The target is a prophage protein from Enterobacteriaceae, or possibly one domain of it: MMSTPFYKVRQLASSSGWQLRFEGRSDWLPIAAWANVEMCIDGDTVEIIIPCVASRDGCIEPTDMAAEIREVKHEQ

The starting binder is a nanobody: QVQLQESGGGLVQAGGSLRLSCAVSGITSTSDWRYWYRQAPGKQRELVAIIIWGNFPGYADSAKGRFTISRDNTKNTVYLQMDNLKPEDTAVYYCNAEYRGVSYWGQGTQVTVSS

A model of the two together, with the target as the first chain:
Amino acid sequence: MMSTPFYKVRQLASSSGWQLRFEGRSDWLPIAAWANVEMCIDGDTVEIIIPCVASRDGCIEPTDMAAEIREVKHEQ
Amino acid sequence: QVQLQESGGGLVQAGGSLRLSCAVSGITSTSDWRYWYRQAPGKQRELVAIIIWGNFPGYADSAKGRFTISRDNTKNTVYLQMDNLKPEDTAVYYCNAEYRGVSYWGQGTQVTVSS
């Protein structure tokens, strides 16, 4: 049985210059923040830092979905 | 077939270091989740460290500041560097991978820390 991880956001840090593209998508999204979260997996707890992106609803949410990450270079 | 094989365990004095390795075959994706668990005799298995896609490591309180999880995708191998080892770290250490909703386990490697 697979358990869905639960997040408790402990801290957010703003981000600039980084983008994320979800697996199977063509569009790159800005990483708006980095979340330090307490992640609960089947009764065990780990602390991990993961990226946050804006949803279509305008909320900024941490994501654990598979993606590519890149640093945006400003030269050009 | 997916197979995980741990190595690097052994006997070490308190304050010492070990590096565990978990060689993975049958998974070619880098988007899977990788875990290190441990189980001491008479205790429940506990999560020690996780590394998810994008090389984001996470740690249980017992491991923070002493253990470092990493992965080398060219070798399809996950590592657990354990520093400043304590007798309470004595356990069988298991690597675990979750791939497409299925969980795969290694057979474990014994770590014994003497005082």

Residues are numbered sequentially along each chain, without antibody numbering. Every structure and outcome here is computed, and none is measured.

The site centres on the target's strand residues from D44 to P51 and the neighbouring stretch from D64 to I69. It offers hydrophobic side chains, exposed backbone and several acidic groups. The binder meets it mainly through CDR2, with help from CDR1 and the framework. The starting binder is our first working design.

## Trial 1: Positions 31 and 53

Binder S31, in CDR1, grazes target E23 and A66. W53, in CDR2, lies across target P51, D64 to A67 and I69, hydrogen bonding to the backbone of D64 and M65. What do S31→L and W53→N together do to complex formation?

It is predicted to be favoured, and both substitutions enter the working design. L31 rests against target E23 and A67, N53 hydrogen bonds to the backbone of D64 and A66, and binder F56 gains contact with target I50. Leucine may add packing while the compact amide suits exposed backbone, but we cannot credit either alone.

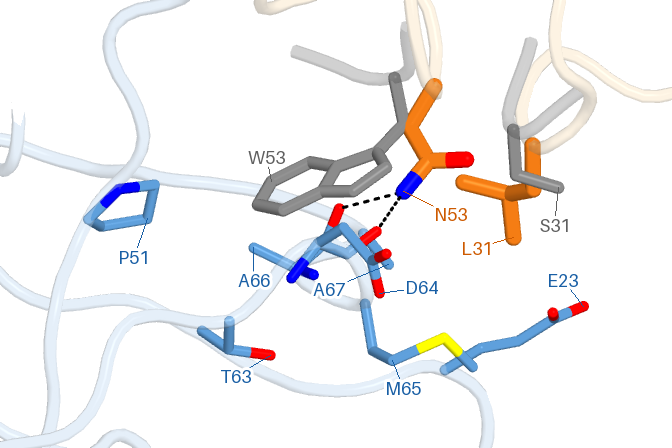
S31→L and W53→N near target E23 and D64 to A67, with old side chains gray, new ones orange and target residues blue. Dashes in these pictures mark polar contacts in a single prediction; the text follows the consensus of the predictions, so the two can differ.

## Trial 2: Position 55

Binder N55, in CDR2, only brushes target A67. Would you expect N55→K to loosen the binder's hold?

No, the predicted hold tightens, and K55 is carried forward. The lysine lies along target A67 and E68 and forms a salt bridge with E68. Its length and positive charge probably let it use an acidic neighbour that asparagine cannot.

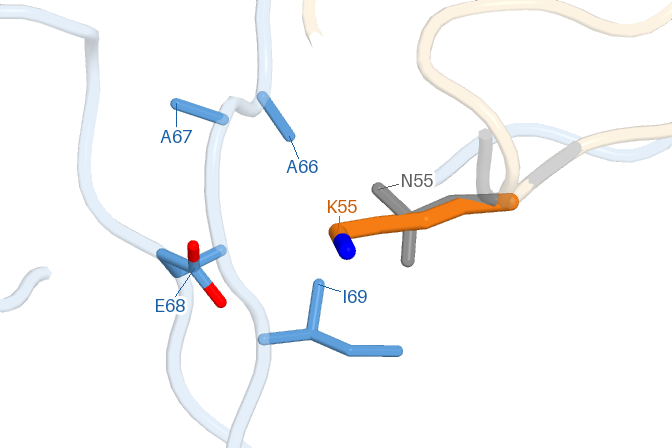
N55→K beside target A67 and E68.

## Trial 3: Position 57

Binder P57, in CDR2, skims target E47, I48 and I49. Does P57→M favour binding or disfavour it?

Neither, the prediction suggests, so proline stays. Methionine skims the same residues, while binder K55 picks up a hydrogen bond to the backbone of target A67. The longer side chain apparently finds little to fill.

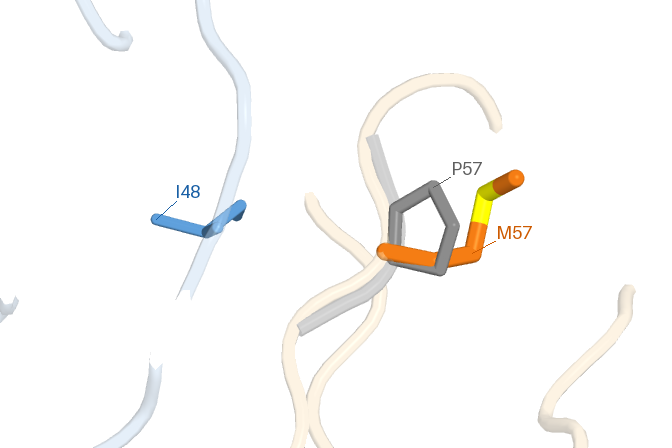
P57→M beside target I48.

## Trial 4: Position 59

Binder Y59, in CDR2, makes a backbone-to-backbone hydrogen bond with target E47. How does Y59→F affect complex formation?

It is predicted to be essentially unaffected, and we keep tyrosine. F59 makes the same bond. Since that bond uses the main chain, the tyrosine hydroxyl seems dispensable.

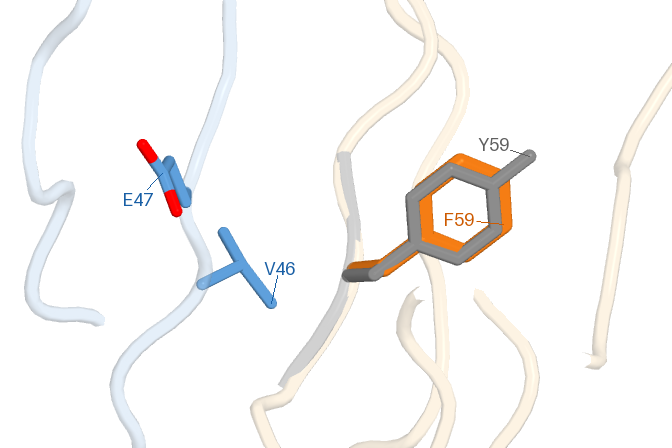
Y59→F beside target V46 and E47.

## Trial 5: Positions 53 and 56

In the working design, binder N53 hydrogen bonds to the backbone of target A66. F56, also in CDR2, nestles among target W34, I48, I50, P51 and A66. Would N53→I with F56→L loosen the hold?

Yes, the predicted hold loosens greatly, and the pair is dropped. The variant cannot be placed reliably on the target. Isoleucine has no side-chain hydrogen bond to offer and leucine is smaller than phenylalanine, so either could be responsible.

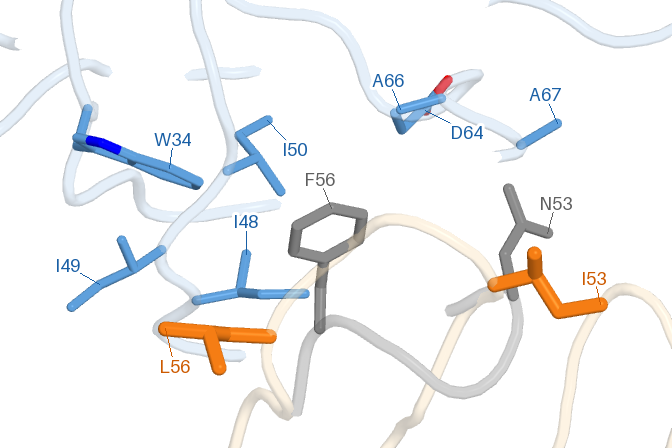
N53→I and F56→L, overlaid on the earlier pose, near target W34, I48, I50 and A66.

## Trial 6: Position 56

The ring of binder F56 sits in that largely nonpolar pocket around target W34, I48 and I50. Does F56→K favour binding or disfavour it?

It strongly disfavours predicted binding, and no dependable pose emerges. F56 stays. Lysine probably fails to replace the ring's broad packing, and it brings a charge into hydrophobic surroundings.

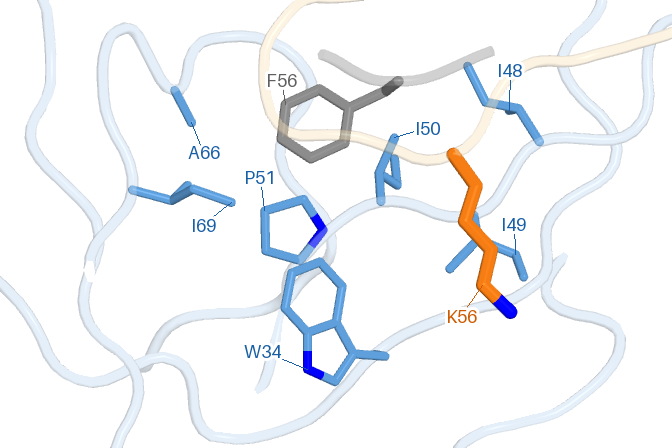
F56→K, overlaid on the earlier pose, among target W34, I48, I50 and P51.

## Trial 7: Positions 58 and 98

Binder G58, in CDR2, passes lightly over target V46, E47 and I48, while E98, in CDR3, rests on target M2. What do G58→F and E98→V do to complex formation?

It is predicted to be heavily disfavoured, and neither is kept. The model finds no convincing arrangement of the two proteins. A ring may not fit where glycine approaches the target strand, although the change at 98 could also contribute.

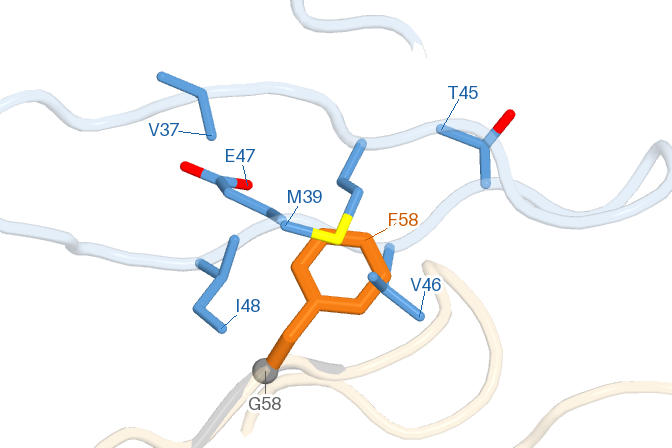
G58→F, overlaid on the earlier pose, beside target V46, E47 and I48.

## Trial 8: Position 53

Binder N53 has its hydrogen bond to the backbone of target A66. Would you expect N53→F to loosen the hold?

Yes, it loosens sharply in the prediction, so N53 remains. Phenylalanine leans on target M65 and A66, but the hydrogen bond is gone. Nonpolar contact appears to be a poor exchange for a polar partner to this loop's backbone.

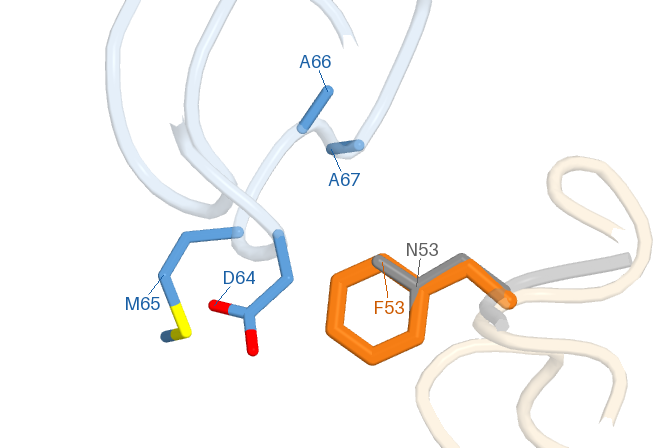
N53→F beside target M65 and A66.

## Trial 9: Positions 31 and 56

Binder L31 contacts target E23 and A67, and F56 occupies the pocket of target W34, I48, I50, P51 and A66. Do L31→Y and F56→I together favour binding or disfavour it?

They disfavour it by a wide margin in the model, and both are discarded. Y31 keeps leucine's partners, whereas I56 reaches only target I48 and I69. An underfilled pocket is a plausible cause, though this pairing does not clear the tyrosine.

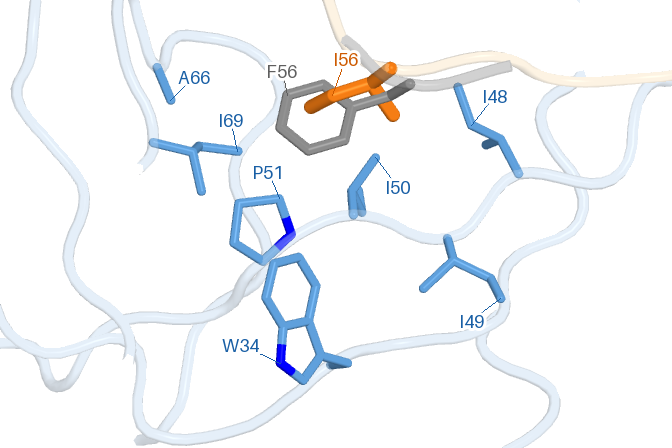
F56→I among target W34, I48, I50, P51 and I69.

## Trial 10: Position 53

The amide of binder N53 is within bonding reach of the target backbone at A66. What does N53→S do to complex formation?

It is predicted to be disfavoured, though less severely than with phenylalanine, and asparagine stays. Serine merely grazes target D64 to A67. Binder L31 gains contact with target A66, but binder I52 loses target M39 and F56 loses A66. Polarity alone seems insufficient, perhaps because serine is too short to make the bond.

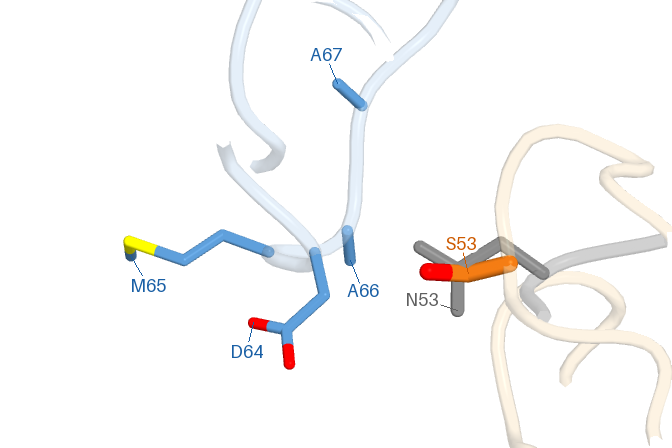
N53→S beside target D64 to A67.

## Trial 11: Position 56

Binder F56 presses against target W34, I48, I50, P51 and A66. Would F56→N loosen the hold?

Yes, the computed hold is far looser, with no trustworthy pose, and we retain F56. Asparagine is uncharged, so charge cannot be the whole difficulty here. A small polar group probably leaves the hydrophobic surface poorly covered.

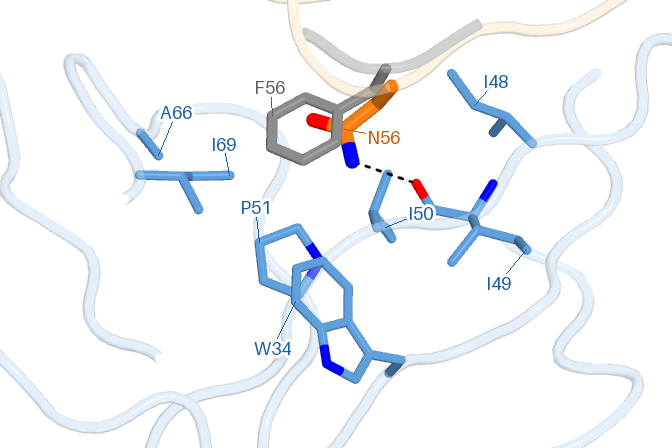
F56→N among target W34, I48, I50 and P51.

## Trial 12: Positions 57 and 58

Binder P57 and G58 run lightly along the target strand from V46 to I49. Does swapping them, P57→G with G58→P, favour binding or disfavour it?

The swap greatly disfavours predicted binding and is set aside. The binder's placement becomes uncertain. Moving a rigid proline into a flexible glycine's place may reshape CDR2. The tolerance of methionine at 57 points suspicion toward 58, without isolating it.

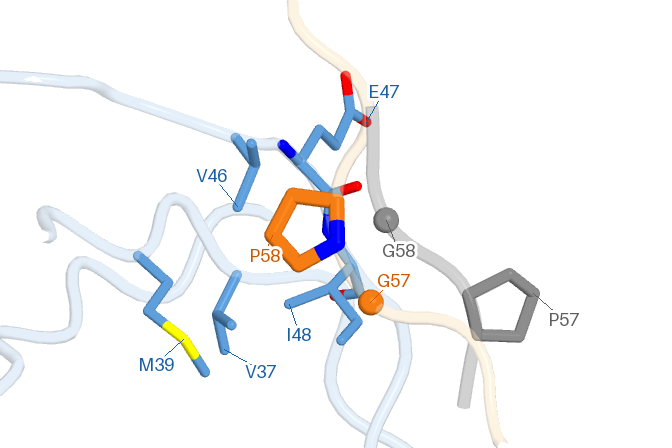
P57→G and G58→P, overlaid on the earlier pose, along target V46, E47 and I48.

## Trial 13: Position 56

Binder F56 meets target W34, I48, I50, P51 and A66 with an entirely nonpolar ring. How does F56→Y affect complex formation?

It is predicted to be strongly disfavoured, so phenylalanine stays. Tyrosine keeps target I48, I50 and P51 and reaches I69, but loses W34 and A66. Binder N53 shifts its hydrogen bond from the backbone of target A66 to that of D64, and binder W33 loses contact with D64. The pocket seems unable to take even an added hydroxyl without disturbing the neighbours.

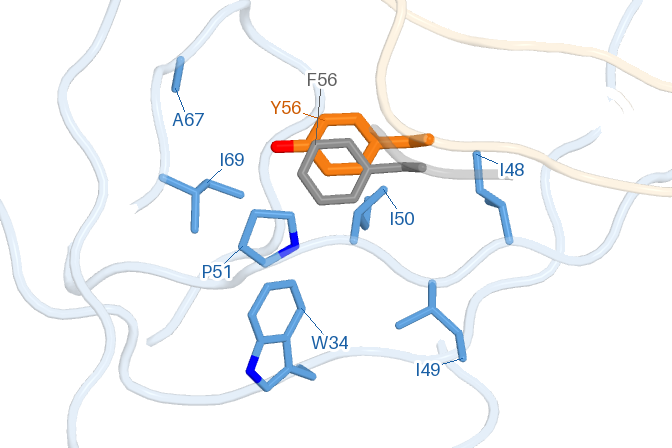
F56→Y among target W34, I48, I50, P51 and I69.

## Trial 14: Positions 59 and 100

Binder Y59 shares a main-chain hydrogen bond with target E47, and R100, in CDR3, just reaches target E23. Would you expect Y59→N with R100→P to loosen the hold?

Yes, the modelled hold loosens greatly, and neither is adopted. N59 keeps the bond and P100 meets target M2. Binder Y35 gains packing with target I41, and K55 bonds to the backbone of target A67. Binder K64, however, loses its packing against target E47 and moves away from the like charge of target R10. These mixed changes do not explain so large a loss. The missing ring at 59 or a proline in CDR3 might.

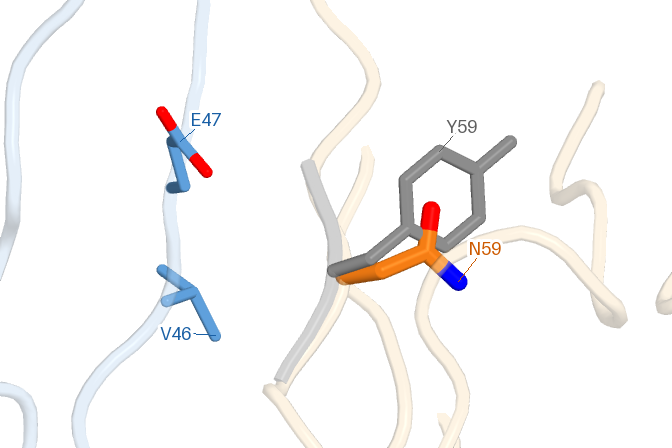
Y59→N beside target V46 and E47.

## Trial 15: Positions 52 and 56

Binder I52, in CDR2, lies against target M39 and I48, and F56 shares I48 as part of its pocket. Do I52→L and F56→E favour binding or disfavour it?

Together they strongly disfavour predicted binding, leaving no credible pose, and both are rejected. A carboxylate in the nonpolar pocket is the likelier cause, given the other results at 56. We learn little about leucine at 52.

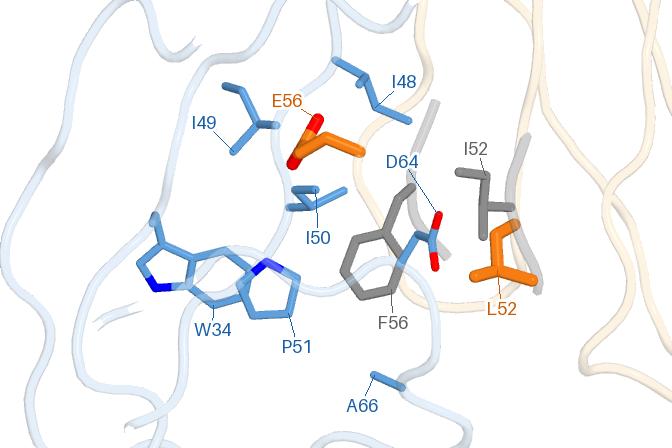
I52→L and F56→E, overlaid on the earlier pose, near target W34, I48, I50 and D64.

## Trial 16: Position 31

Binder L31 sits against target E23 and A67. What does L31→R do to complex formation?

It is predicted to be greatly disfavoured, and leucine stays. Arginine keeps contact with target E23 and forms a salt bridge to it, and binder K55 gains a hydrogen bond to the backbone of target A67. Yet position 31 no longer packs against A67. That snug contact may matter more than an ion pair, which must pay for shedding water.

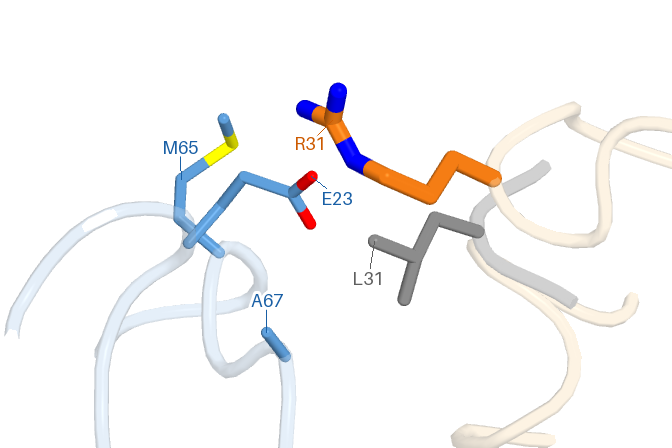
L31→R near target E23, M65 and A67.

## Trial 17: Position 50

Binder I50, in CDR2, rests on target V46. Would I50→M loosen the hold?

No, the predicted hold is about the same, and isoleucine is retained. Methionine touches target M39 and I41 as well as V46. The extra reach may be offset by the cost of ordering a more flexible side chain.

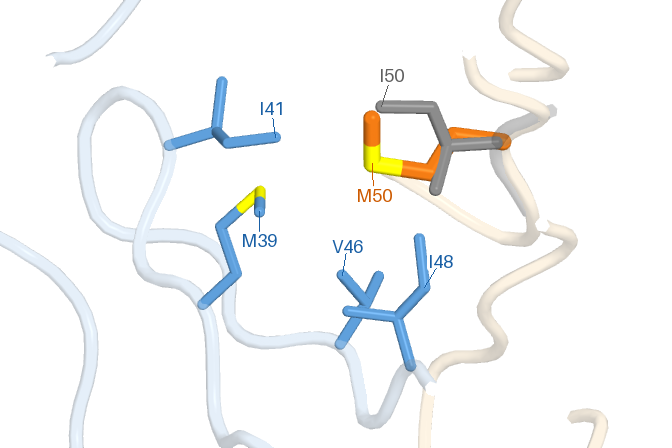
I50→M near target M39, I41 and V46.

## Trial 18: Position 35

Binder Y35, in CDR1, makes only glancing contact with target I41. Does Y35→R favour binding or disfavour it?

It favours predicted binding, and R35 joins the working design. Arginine only brushes target S3 and I41, so direct contacts do not explain the gain. A general attraction to this acidic target is one possibility.

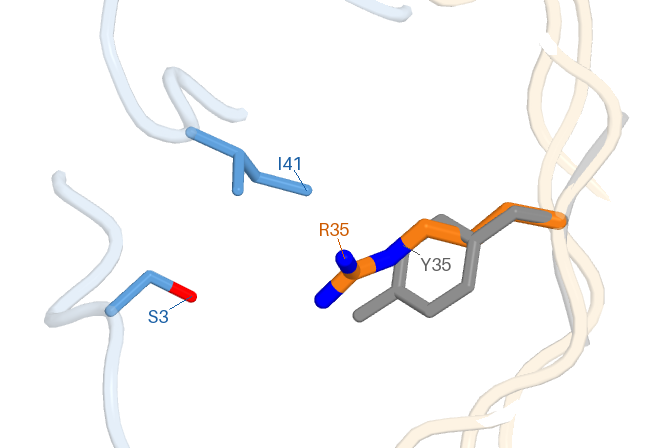
Y35→R near target S3 and I41.

## The resulting design

The best design carries S31→L, Y35→R, W53→N and N55→K: QVQLQESGGGLVQAGGSLRLSCAVSGITSTLDWRRWYRQAPGKQRELVAIIINGKFPGYADSAKGRFTISRDNTKNTVYLQMDNLKPEDTAVYYCNAEYRGVSYWGQGTQVTVSS

It is predicted to bind far better than the starting nanobody, although its modelled interface is only moderately certain.

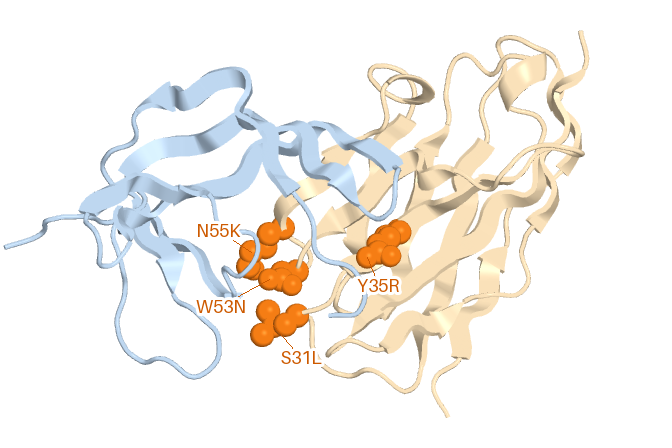
The whole final complex, with the target pale blue, the binder pale orange and side chains that differ from the start as orange spheres.

What, then, does this target want? The predictions favour an interface built around CDR2, with phenylalanine at binder position 56 against target I48, I50, P51, A66 and I69. Lysine, asparagine and even tyrosine each do far worse there. At binder 53 they favour asparagine, bonded to the backbone of target A66, over shorter serine or nonpolar phenylalanine. They also favour binder L31 against target E23 and A67, K55 beside target E68, and R35 for reasons that remain unclear. In the final model K55 still touches E68, but without the salt bridge.

Around this core, binder W33, L47, I50 and I52 supply hydrophobic packing. Binder L47 and Y59 bond to target D44 and E47 through the backbone, and binder K64 pairs with target E47. Methionine at binder 50 or 57 and phenylalanine at 59 are tolerated without predicted gain.

The predictions argue against disturbing F56, and against trading L31 for arginine to gain a salt bridge. They also counsel caution with bulk or proline at binder G58, though both are seen only alongside another substitution.